Researcher: How does a nanobody hold on to a surface where acidic and basic side chains crowd around hydrophobic patches? A charge that suits one neighbour may repel the next, and covering a polar group means stripping away its water. The target here is a bacterial GrpB family protein.

Target sequence: MQHITVVPYDPAWSGLYEAEAQAIAGVLGQRLTAIHHIGSTAVPGLAAKPVIDIMPVVRAVTEADECRADFEALGYEYLGEFGIPGRRYLRKGGDEWTHQMHIFASDDVHAIARHLAVRDYLRAHPARAAAYGALKLELAARFPYDIDGYCDGKDAFVGALERDALEWRAACDLKNGSNKA

Starting nanobody: QVQLQESGGGLVQAGGSLRLSCAASGRVSRIEDMGWFRQAPGKEREFVATIEKKEGQPYYTDSVKGRFTISRDNAKNTVYLQMNSLKPDDTAVYYCAAFRSSFGFLGDLHFYAYWGQGTQVTVSS

Co-folded model of the target and the binder:
């Protein structure tokens, strides 16, 4: 039975990401087109499970499959799509996960955009990040061993958050004439 | 809640075969991937195989590739592990796992697993 733990933001998380990102880049080599810190640990001030979420971007996810043994040597379980089409999901640390990896192909533009948009939106909107952190702390306290209760309790908030983040990013792109124009 | 019921374990001679089954019941609509993990005495639980819900793409740990086949019957919410060419090193308790998805997983991309009770597989030399 897994205990659901949410803790205050720890500034050390960015260094943990950087160290692991270097190791992942070493494994993927020329296959890697970008690598990002994503998820709640990428947002300063946001309470989170202390698990570092990492999004490597590759030309094709079948190229990541070629690196499976090397990822396993780093301590990762290679778990495939795991519920998100086009993803390769990996995790490290056994029952007490320390890192999760979400590999997407560079042409999976929507999957990449939604992860980055939510991260960037929360970084730019501290009040929304604080509200999300407070909700997670409340749900973890109320449902410390009830995965369904925890996840159900946050689904509406996170759905609205993603919609707002994508809308915000599109508005920013139009105003700036950005690289996605 | 989700309940997982394993069956098909037992004692088999090296080189033999077994087929494990795991049926999911309860709130099965949230189950995405299903799979098998195993734990030998004194060792940590290790990944064996998983299979995707929609396209059925299987993934295997290297030590079982070519010998084990995972398959899934979505209508029955059941996953199977066909284990051929069994070796004494395959001796372990085999656990069925079912992984739920969660909408809006950004920052909390933790797919929580439901676990079965385990079924013993013993391969004699």
């Amino acid at each position: 039975m897994q205990h659901i733990t949410v803790v205050p933001y720890d500034p050390a998380w960015s260094g943990l990401y950087e160290a692991e990102a270097q190791a992942i880049a070493g494994v993927l080599g020329q296959r890697l087109t970008a690598i990002h810190h994503i998820g709640s640990t990428a947002v300063p001030g946001l309470a989170a499970k202390p698990v570092i979420d990492i999004m490597p971007v590759v030309r094709a996810v079948t190229e990541a499959d070629e690196c499976r043994a090397d990822f396993e040597a780093l301590g990762y379980e290679y778990l495939g799509e795991f519920g998100i089409p086009g993803r390769r999901y990996l995790r490290k640390g056994g029952d007490e996960w320390t890192h999760q990896m979400h590999i997407f192909a560079s042409d999976d533009v929507h999957a990449i955009a939604r992860h980055l948009a939510v991260r960037d939106y929360l970084r730019a909107h501290p009040a929304r990040a604080a509200a999300y952190g407070a909700l997670k702390l409340e749900l973890a306290a109320r449902f410390p061993y009830d995965i369904d209760g925890y996840c159900d309790g946050k689904d509406a908030f996170v759905g609205a958050l993603e919609r707002d983040a994508l809308e915000w990013r599109a508005a920013c792109d139009l105003k700036n004439g950005s690289n996605k124009a | 809640q989700v309940q997982l019921q394993e069956s098909g374990g037992g004692l088999v001679q090296a080189g033999g075969s077994l087929r494990l089954s795991c049926a999911a019941s309860g709130r099965v609509s949230r189950i995405e991937d299903m799979g098998w993990f195993r734990q030998a005495p004194g060792k940590e639980r290790e990944f064996v195989a998983t299979i995707e819900k929609k396209e059925g793409q299987p993934y295997y740990t290297d030590s079982v590739k070519g010998r084990f086949t995972i398959s899934r019957d979505n209508a029955k919410n059941t996953v199977y592990l066909q284990m051929n060419s069994l070796k004494p090193d395959d001796t372990a308790v085999y656990y069925c796992a079912a992984f739920r998805s969660s909408f809006g997983f950004l920052g909390d991309l933790h797919f929580y697993a439901y676990w079965g009770q385990g079924t013993q597989v013993t391969v004699s030399s």

Modeller: Every structure and outcome here is a model's prediction, untested by experiment. Numbering runs sequentially along each chain, without an antibody scheme. Each step edits the parent sequence, meaning the best binder so far, and only an improvement is carried forward.

Researcher: How is the thermodynamic favourability of binding affected by S102N+L109T, both in CDR3?

Modeller: It is predicted to be about the same, so the parent sequence stays. Binder Leu109 rests against target Ile38, Asp53, His102 and His115, and the shorter threonine gives these up. Neither serine nor asparagine at 102 makes a lasting contact. Gains elsewhere, including a salt bridge from binder Asp62 to target Arg68, may compensate.

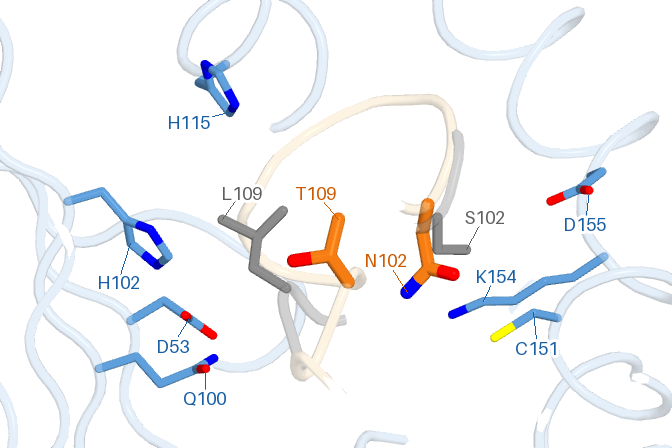
S102N+L109T near target Asp53, His102, His115 and Lys154, with old side chains gray, new ones orange and target residues blue. Here and below, any dashes link polar atoms that lie close in one sampled model; the text goes by what most predictions agree on, which may be fewer bonds.

Researcher: Is binding worse or better with E52S+F105R+A113D?

Modeller: Better, by prediction, and this becomes the parent sequence. In CDR2, Ser52 removes a negative charge that sat beside target Glu81. In CDR3, Asp113 forms a salt bridge with target Arg91, where alanine only grazed the surface, and Arg105 lies against target Val158 instead of Arg114 and His115. Better charge matching is a plausible cause, though no edit is isolated.

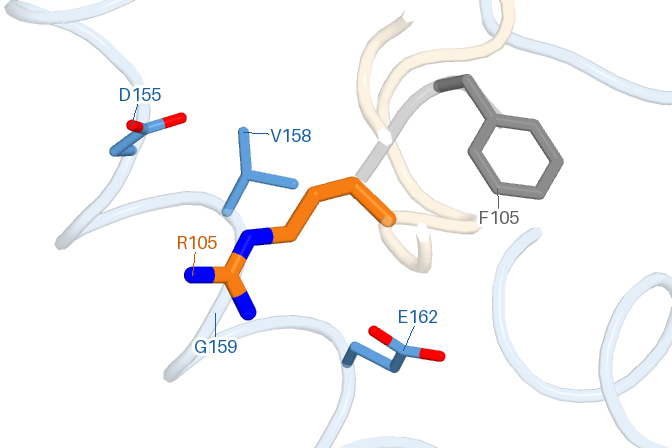
F105R near target Asp155, Val158 and Glu162, with the old binder laid onto the new pose.

Researcher: Does R100Y+F111Y, in CDR3, impair binding?

Modeller: No, it improves predicted binding, and both edits are kept. Binder Tyr111 preserves the ring's contacts with target Phe82 and Tyr89 and adds a hydrogen bond to Arg87, so its hydroxyl seems to suit the polar edge of an aromatic patch. Binder Tyr100 trades salt bridges with target Asp148 and Asp152 for contact with Ile147 and a hydrogen bond to Asp148.

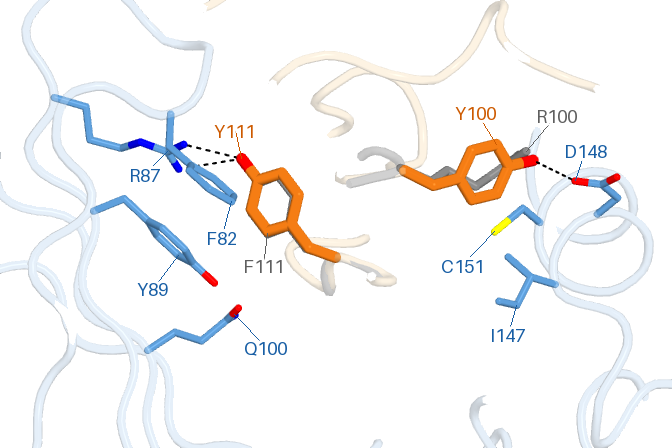
R100Y+F111Y with target Phe82, Arg87, Tyr89, Ile147 and Asp148.

Researcher: Is L106V+Y112F+D113H, in the same loop, deleterious?

Modeller: Yes, it is predicted to be deleterious. Binder Val106 keeps leucine's contacts, and Phe112 adds target Ile4 and Tyr150 to its neighbours. Binder His113 touches target Trp97 but replaces the salt bridge to Arg91 with a hydrogen bond. Losing that charge pair may outweigh the added packing.

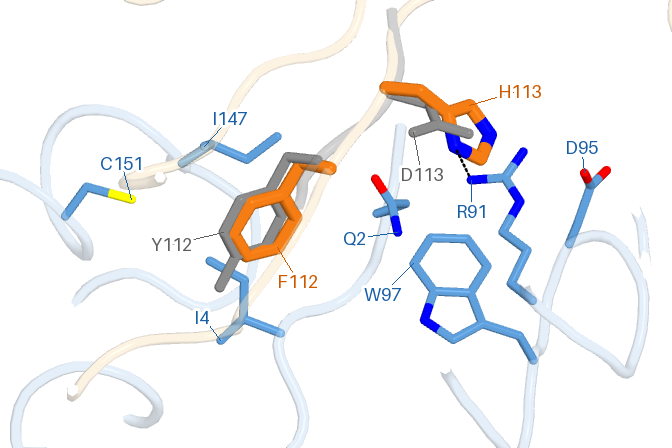
Y112F+D113H with target Gln2, Ile4, Arg91, Trp97 and Ile147.

Researcher: What does S102R+L109M do to the favourability of binding?

Modeller: It goes down in the model. Binder Arg102 gains a salt bridge to target Asp155, and Met109 keeps leucine's contacts while reaching target His102. Those local gains don't explain the decline. It may reflect binder Tyr100 losing its hold on target Ile147 and Asp148.

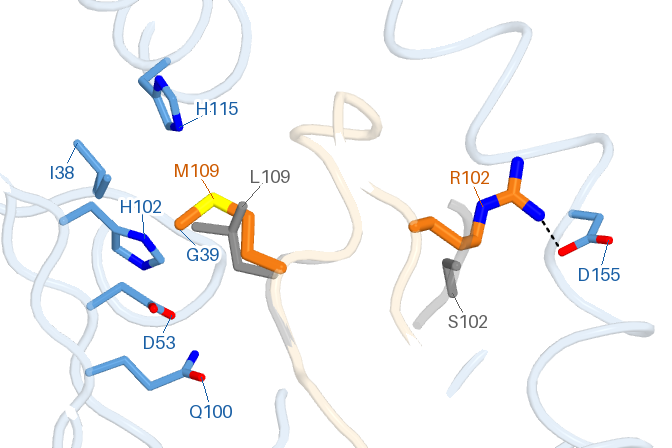
S102R+L109M with target Ile38, Asp53, His102 and Asp155.

Researcher: Is binding worse or better with G107Y+L109E, also in CDR3?

Modeller: Far worse, as computed, and the pose shifts. Binder Gly107 made a backbone hydrogen bond to target Tyr132, whereas tyrosine lies against His115, Val118 and Val158. Binder Glu109 leaves target Ile38 and Asp53 for Tyr132 and Lys154. A carboxylate probably fits poorly beside Asp53, and the bulk replacing glycine may also displace the loop.

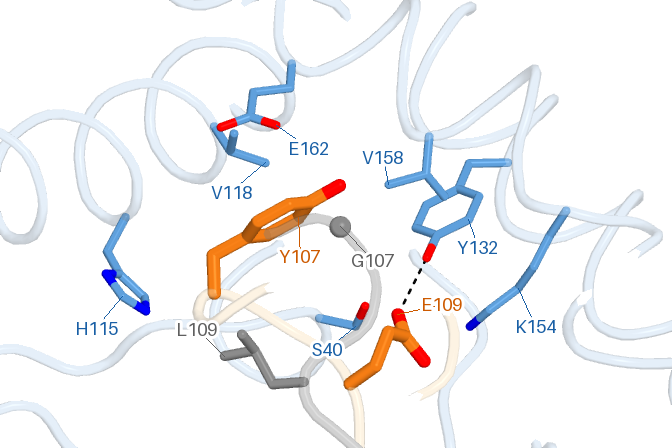
G107Y+L109E near target His115, Tyr132, Lys154 and Val158, with the old binder laid onto the new pose.

Researcher: Does D33Y+D113Y impair binding?

Modeller: Yes, modelled binding is impaired. In CDR1, Tyr33 stays on the target's Phe82 and Gly83 loop, moving its hydrogen bond to the backbone of Phe82. Binder Tyr113 reaches target Trp97 and the Asp95 backbone but forfeits the Arg91 salt bridge. Histidine lost it too, which suggests that the charge matters.

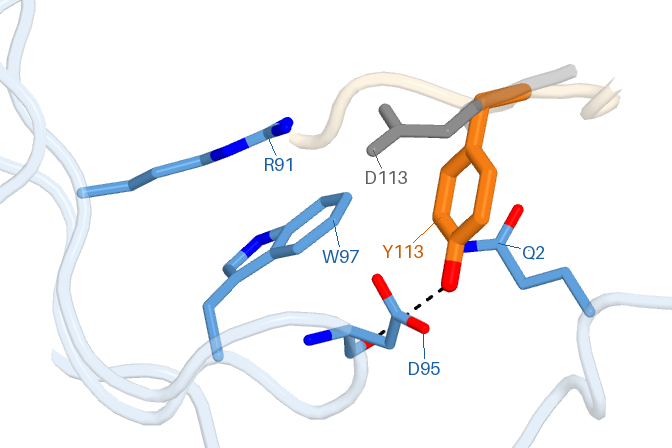
D113Y with target Gln2, Arg91, Asp95 and Trp97.

Researcher: Is F99Y+Y114E, at the two ends of CDR3, deleterious?

Modeller: Yes, strongly so in the prediction. Binder Tyr99 still meets target Phe82 but no longer Arg91. Binder Tyr114 leaned on target Ile147, which glutamate hardly reaches, and binder Tyr100 loses its hydrogen bond to target Asp148. Swapping a ring for a charge beside a hydrophobic residue could account for part of the loss.

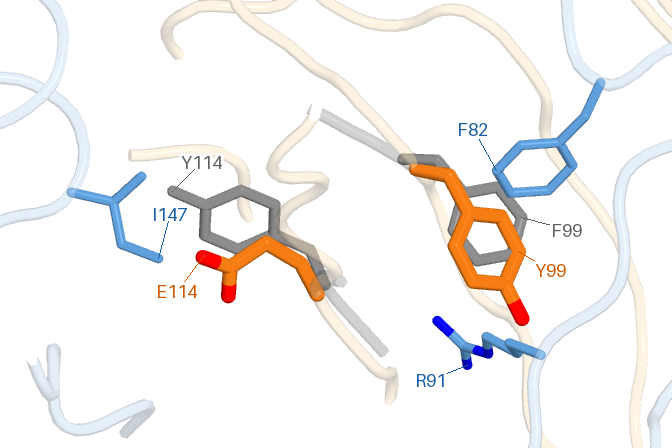
F99Y+Y114E with target Phe82, Arg91 and Ile147.

Researcher: How does E32V+L106S+H110E affect the favourability of binding?

Modeller: It is predicted to rise sharply, making this the parent sequence. In CDR3, His110 hydrogen-bonded to target Lys49. Glutamate stays against that lysine, forms a salt bridge with target Lys154 and hydrogen-bonds to Tyr150, and an acid seems well suited between two lysines. Binder Ser106 gives up target Val118 but keeps its backbone bond to Glu162. In CDR1, Val32 brushes target Phe82 and Gly83, where glutamate had no stable partner. Binder Phe103 also settles onto target Val158 and Gly159. The credit belongs to the step as a whole.

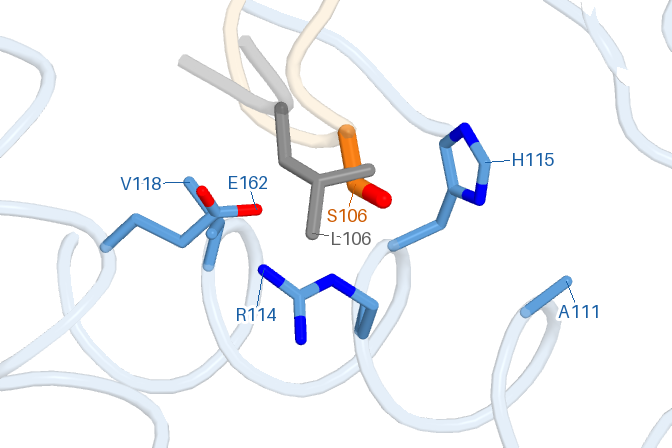
L106S with target Arg114, His115, Val118 and Glu162.

Researcher: Is binding worse or better with R27Y+Y111R?

Modeller: Far worse, the model predicts. In CDR1, Tyr27 reduces a salt bridge with target Asp152 to a hydrogen bond. Binder Arg111 abandons target Phe82 and Tyr89 and puts a positive charge beside Arg87, formerly a hydrogen-bond partner. Lost packing and repulsion probably both contribute.

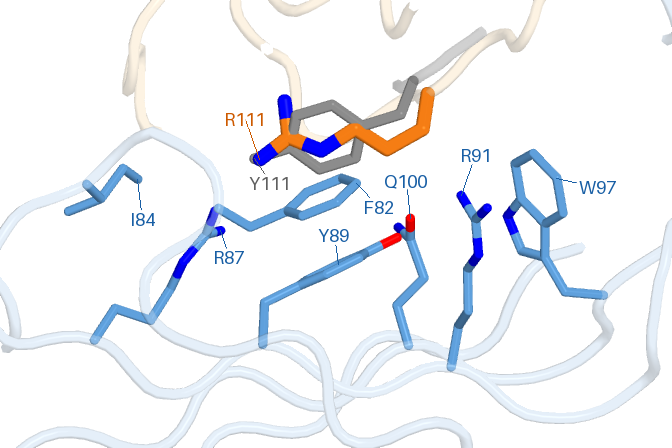
Y111R with target Phe82, Arg87, Tyr89 and Arg91.

Researcher: Does F99Y+Y112Q impair binding?

Modeller: Yes, predicted binding is badly impaired. Binder Gln112 hydrogen-bonds to target Gln2 and still touches Ile147, but loses the ring's contact with Ile4. Binder Tyr99 meets target Phe82 as before, while Phe103 lifts off target Val158 and Gly159. F99Y also accompanied an earlier large loss, so its hydroxyl may be unwelcome, though its contacts don't show why.

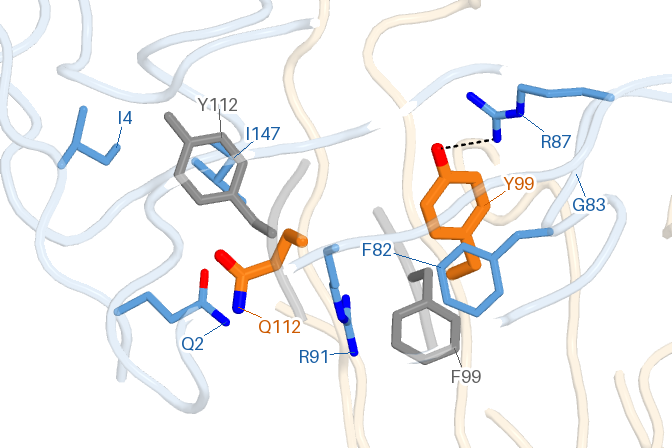
F99Y+Y112Q with target Gln2, Ile4, Phe82 and Ile147.

Researcher: Is Y59F+Y111D deleterious to binding?

Modeller: Yes, the computed loss is large. In CDR2, Phe59 keeps its packing but lacks the hydroxyl that bonded to target Arg68. Binder Asp111 touches target Gln100 and loses Phe82, Tyr89 and Arg87. Although its charge complements that arginine, aspartate appears too short to stand in for the ring.

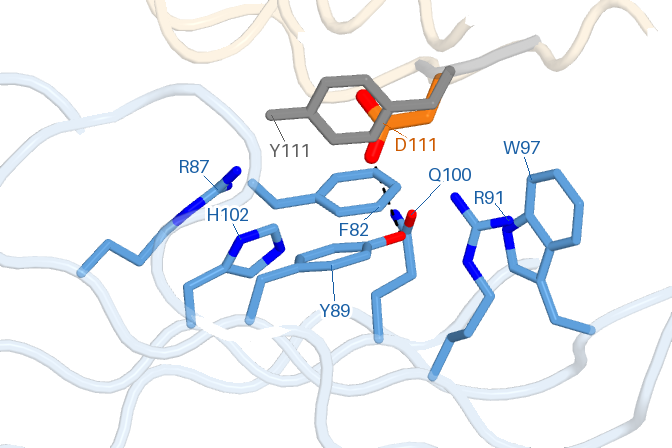
Y111D with target Phe82, Arg87, Tyr89 and Gln100.

Researcher: How is the favourability of binding affected by Q57S+L109Y?

Modeller: It is essentially unaffected in the model, so the parent sequence stays. CDR2 residue 57 bonds to target Glu81 through its backbone, which serine does too. Binder Tyr109 keeps leucine's contacts, adding target Gly39 and a hydrogen bond to His115. Losses elsewhere, including the salt bridge from binder Arg45 to target Asp95, may cancel those gains.

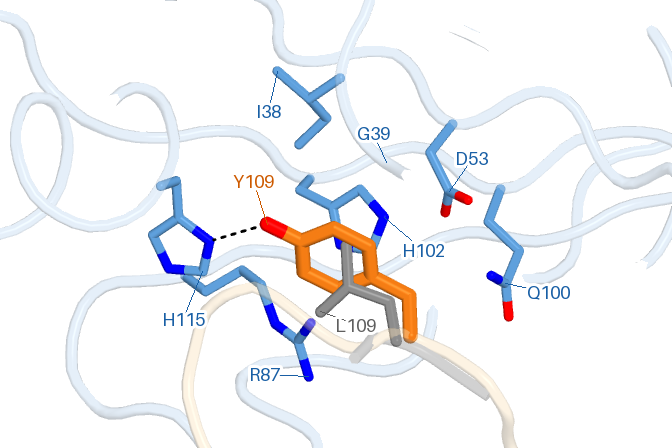
L109Y with target Ile38, Gly39, Asp53, His102 and His115.

Researcher: Is binding worse or better with V32N+Y100R?

Modeller: Worse, by prediction. Binder Asn32, like valine, only skims the target. Restoring binder Arg100 recovers the salt bridges to target Asp148 and Asp152 but gives up Ile147, and binder Thr50 and Ser52 lose their hydrogen bonds to the target backbone. Salt bridges must repay the cost of shedding water, so tyrosine's mix of packing and hydrogen bonding may be worth more here.

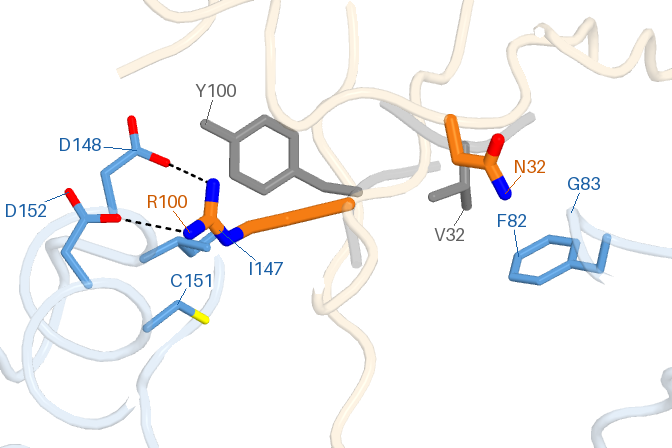
V32N+Y100R with target Gly83, Ile147, Asp148 and Asp152.

Researcher: Does S106G+L109Y+Y111W impair binding?

Modeller: Yes, it is expected to impair it severely. Binder Gly106 loses contact with target Arg114 and His115 and may loosen the loop. Binder Tyr109 makes the same contacts as in the earlier neutral step. Binder Trp111 keeps target Phe82 and Tyr89 and adds Trp97, but loses the hydrogen bonds to Arg87 and Lys49. An aromatic ring alone may not be enough there.

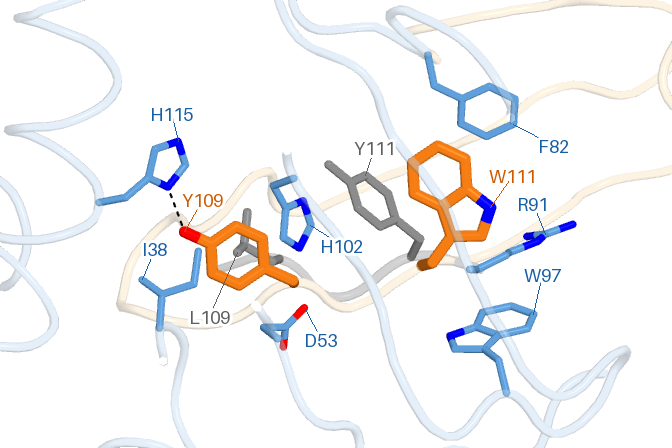
L109Y+Y111W with target Ile38, Phe82, Trp97 and His115.

Researcher: Is V32Y+Q57S+Y111P deleterious?

Modeller: Yes, highly deleterious in the prediction. Binder Tyr32 scarcely reaches target Gly83, and Ser57 keeps its backbone bond. Binder Pro111 sits against target Lys49, Trp97 and Gln100, losing Phe82, Tyr89, Arg87 and the backbone bond to Lys49. Proline removes the phenol and constrains the backbone, making it the likeliest cause.

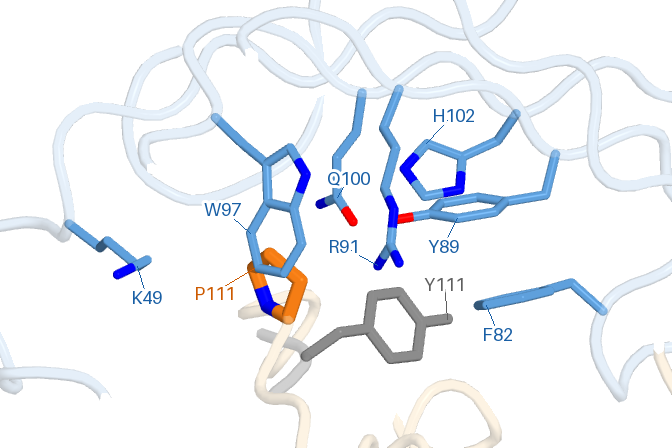
Y111P with target Lys49, Phe82, Tyr89, Trp97 and Gln100.

Researcher: Which design comes out best overall?

Modeller: The one carrying E52S+F105R+A113D, R100Y+F111Y and E32V+L106S+H110E, which is predicted to bind far better than the start, with a confidently modelled interface.

Its sequence: QVQLQESGGGLVQAGGSLRLSCAASGRVSRIVDMGWFRQAPGKEREFVATISKKEGQPYYTDSVKGRFTISRDNAKNTVYLQMNSLKPDDTAVYYCAAFYSSFGRSGDLEYYDYWGQGTQVTVSS

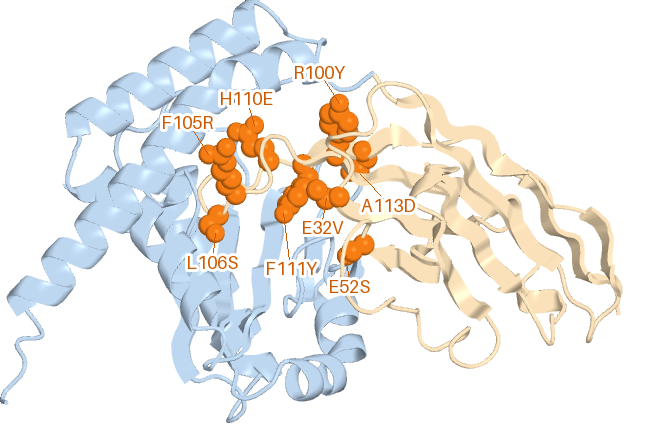
The whole final complex, with the target pale blue, the binder pale orange and side chains that differ from the start as orange spheres.

Researcher: What does this target want from a binder?

Modeller: The predictions favour an interface carried by CDR3, though grouped edits make each preference an inference. The clearest is tyrosine at binder position 111, lying against target Phe82 and Tyr89 and bonding to Arg87. They also favour binder Phe99 against target Phe82, and tyrosines at binder 100, 112 and 114 around target Ile147.

Favoured charges match their local surroundings: binder Glu110 and Asp108 by target Lys154, binder Asp113 by target Arg91, and CDR1 Arg27 and Arg30 by target Asp152. A small neutral residue suits binder 52, near target Glu81. Binder 109 is more forgiving, with leucine, threonine and tyrosine each appearing in designs that hold their ground.

The predictions argue against placing like charges together, putting an acid at binder 109 alongside bulk at 107, or exchanging the CDR3 rings for charged or polar chains. A new salt bridge or a larger ring is no assurance of better predicted binding when it costs existing contacts.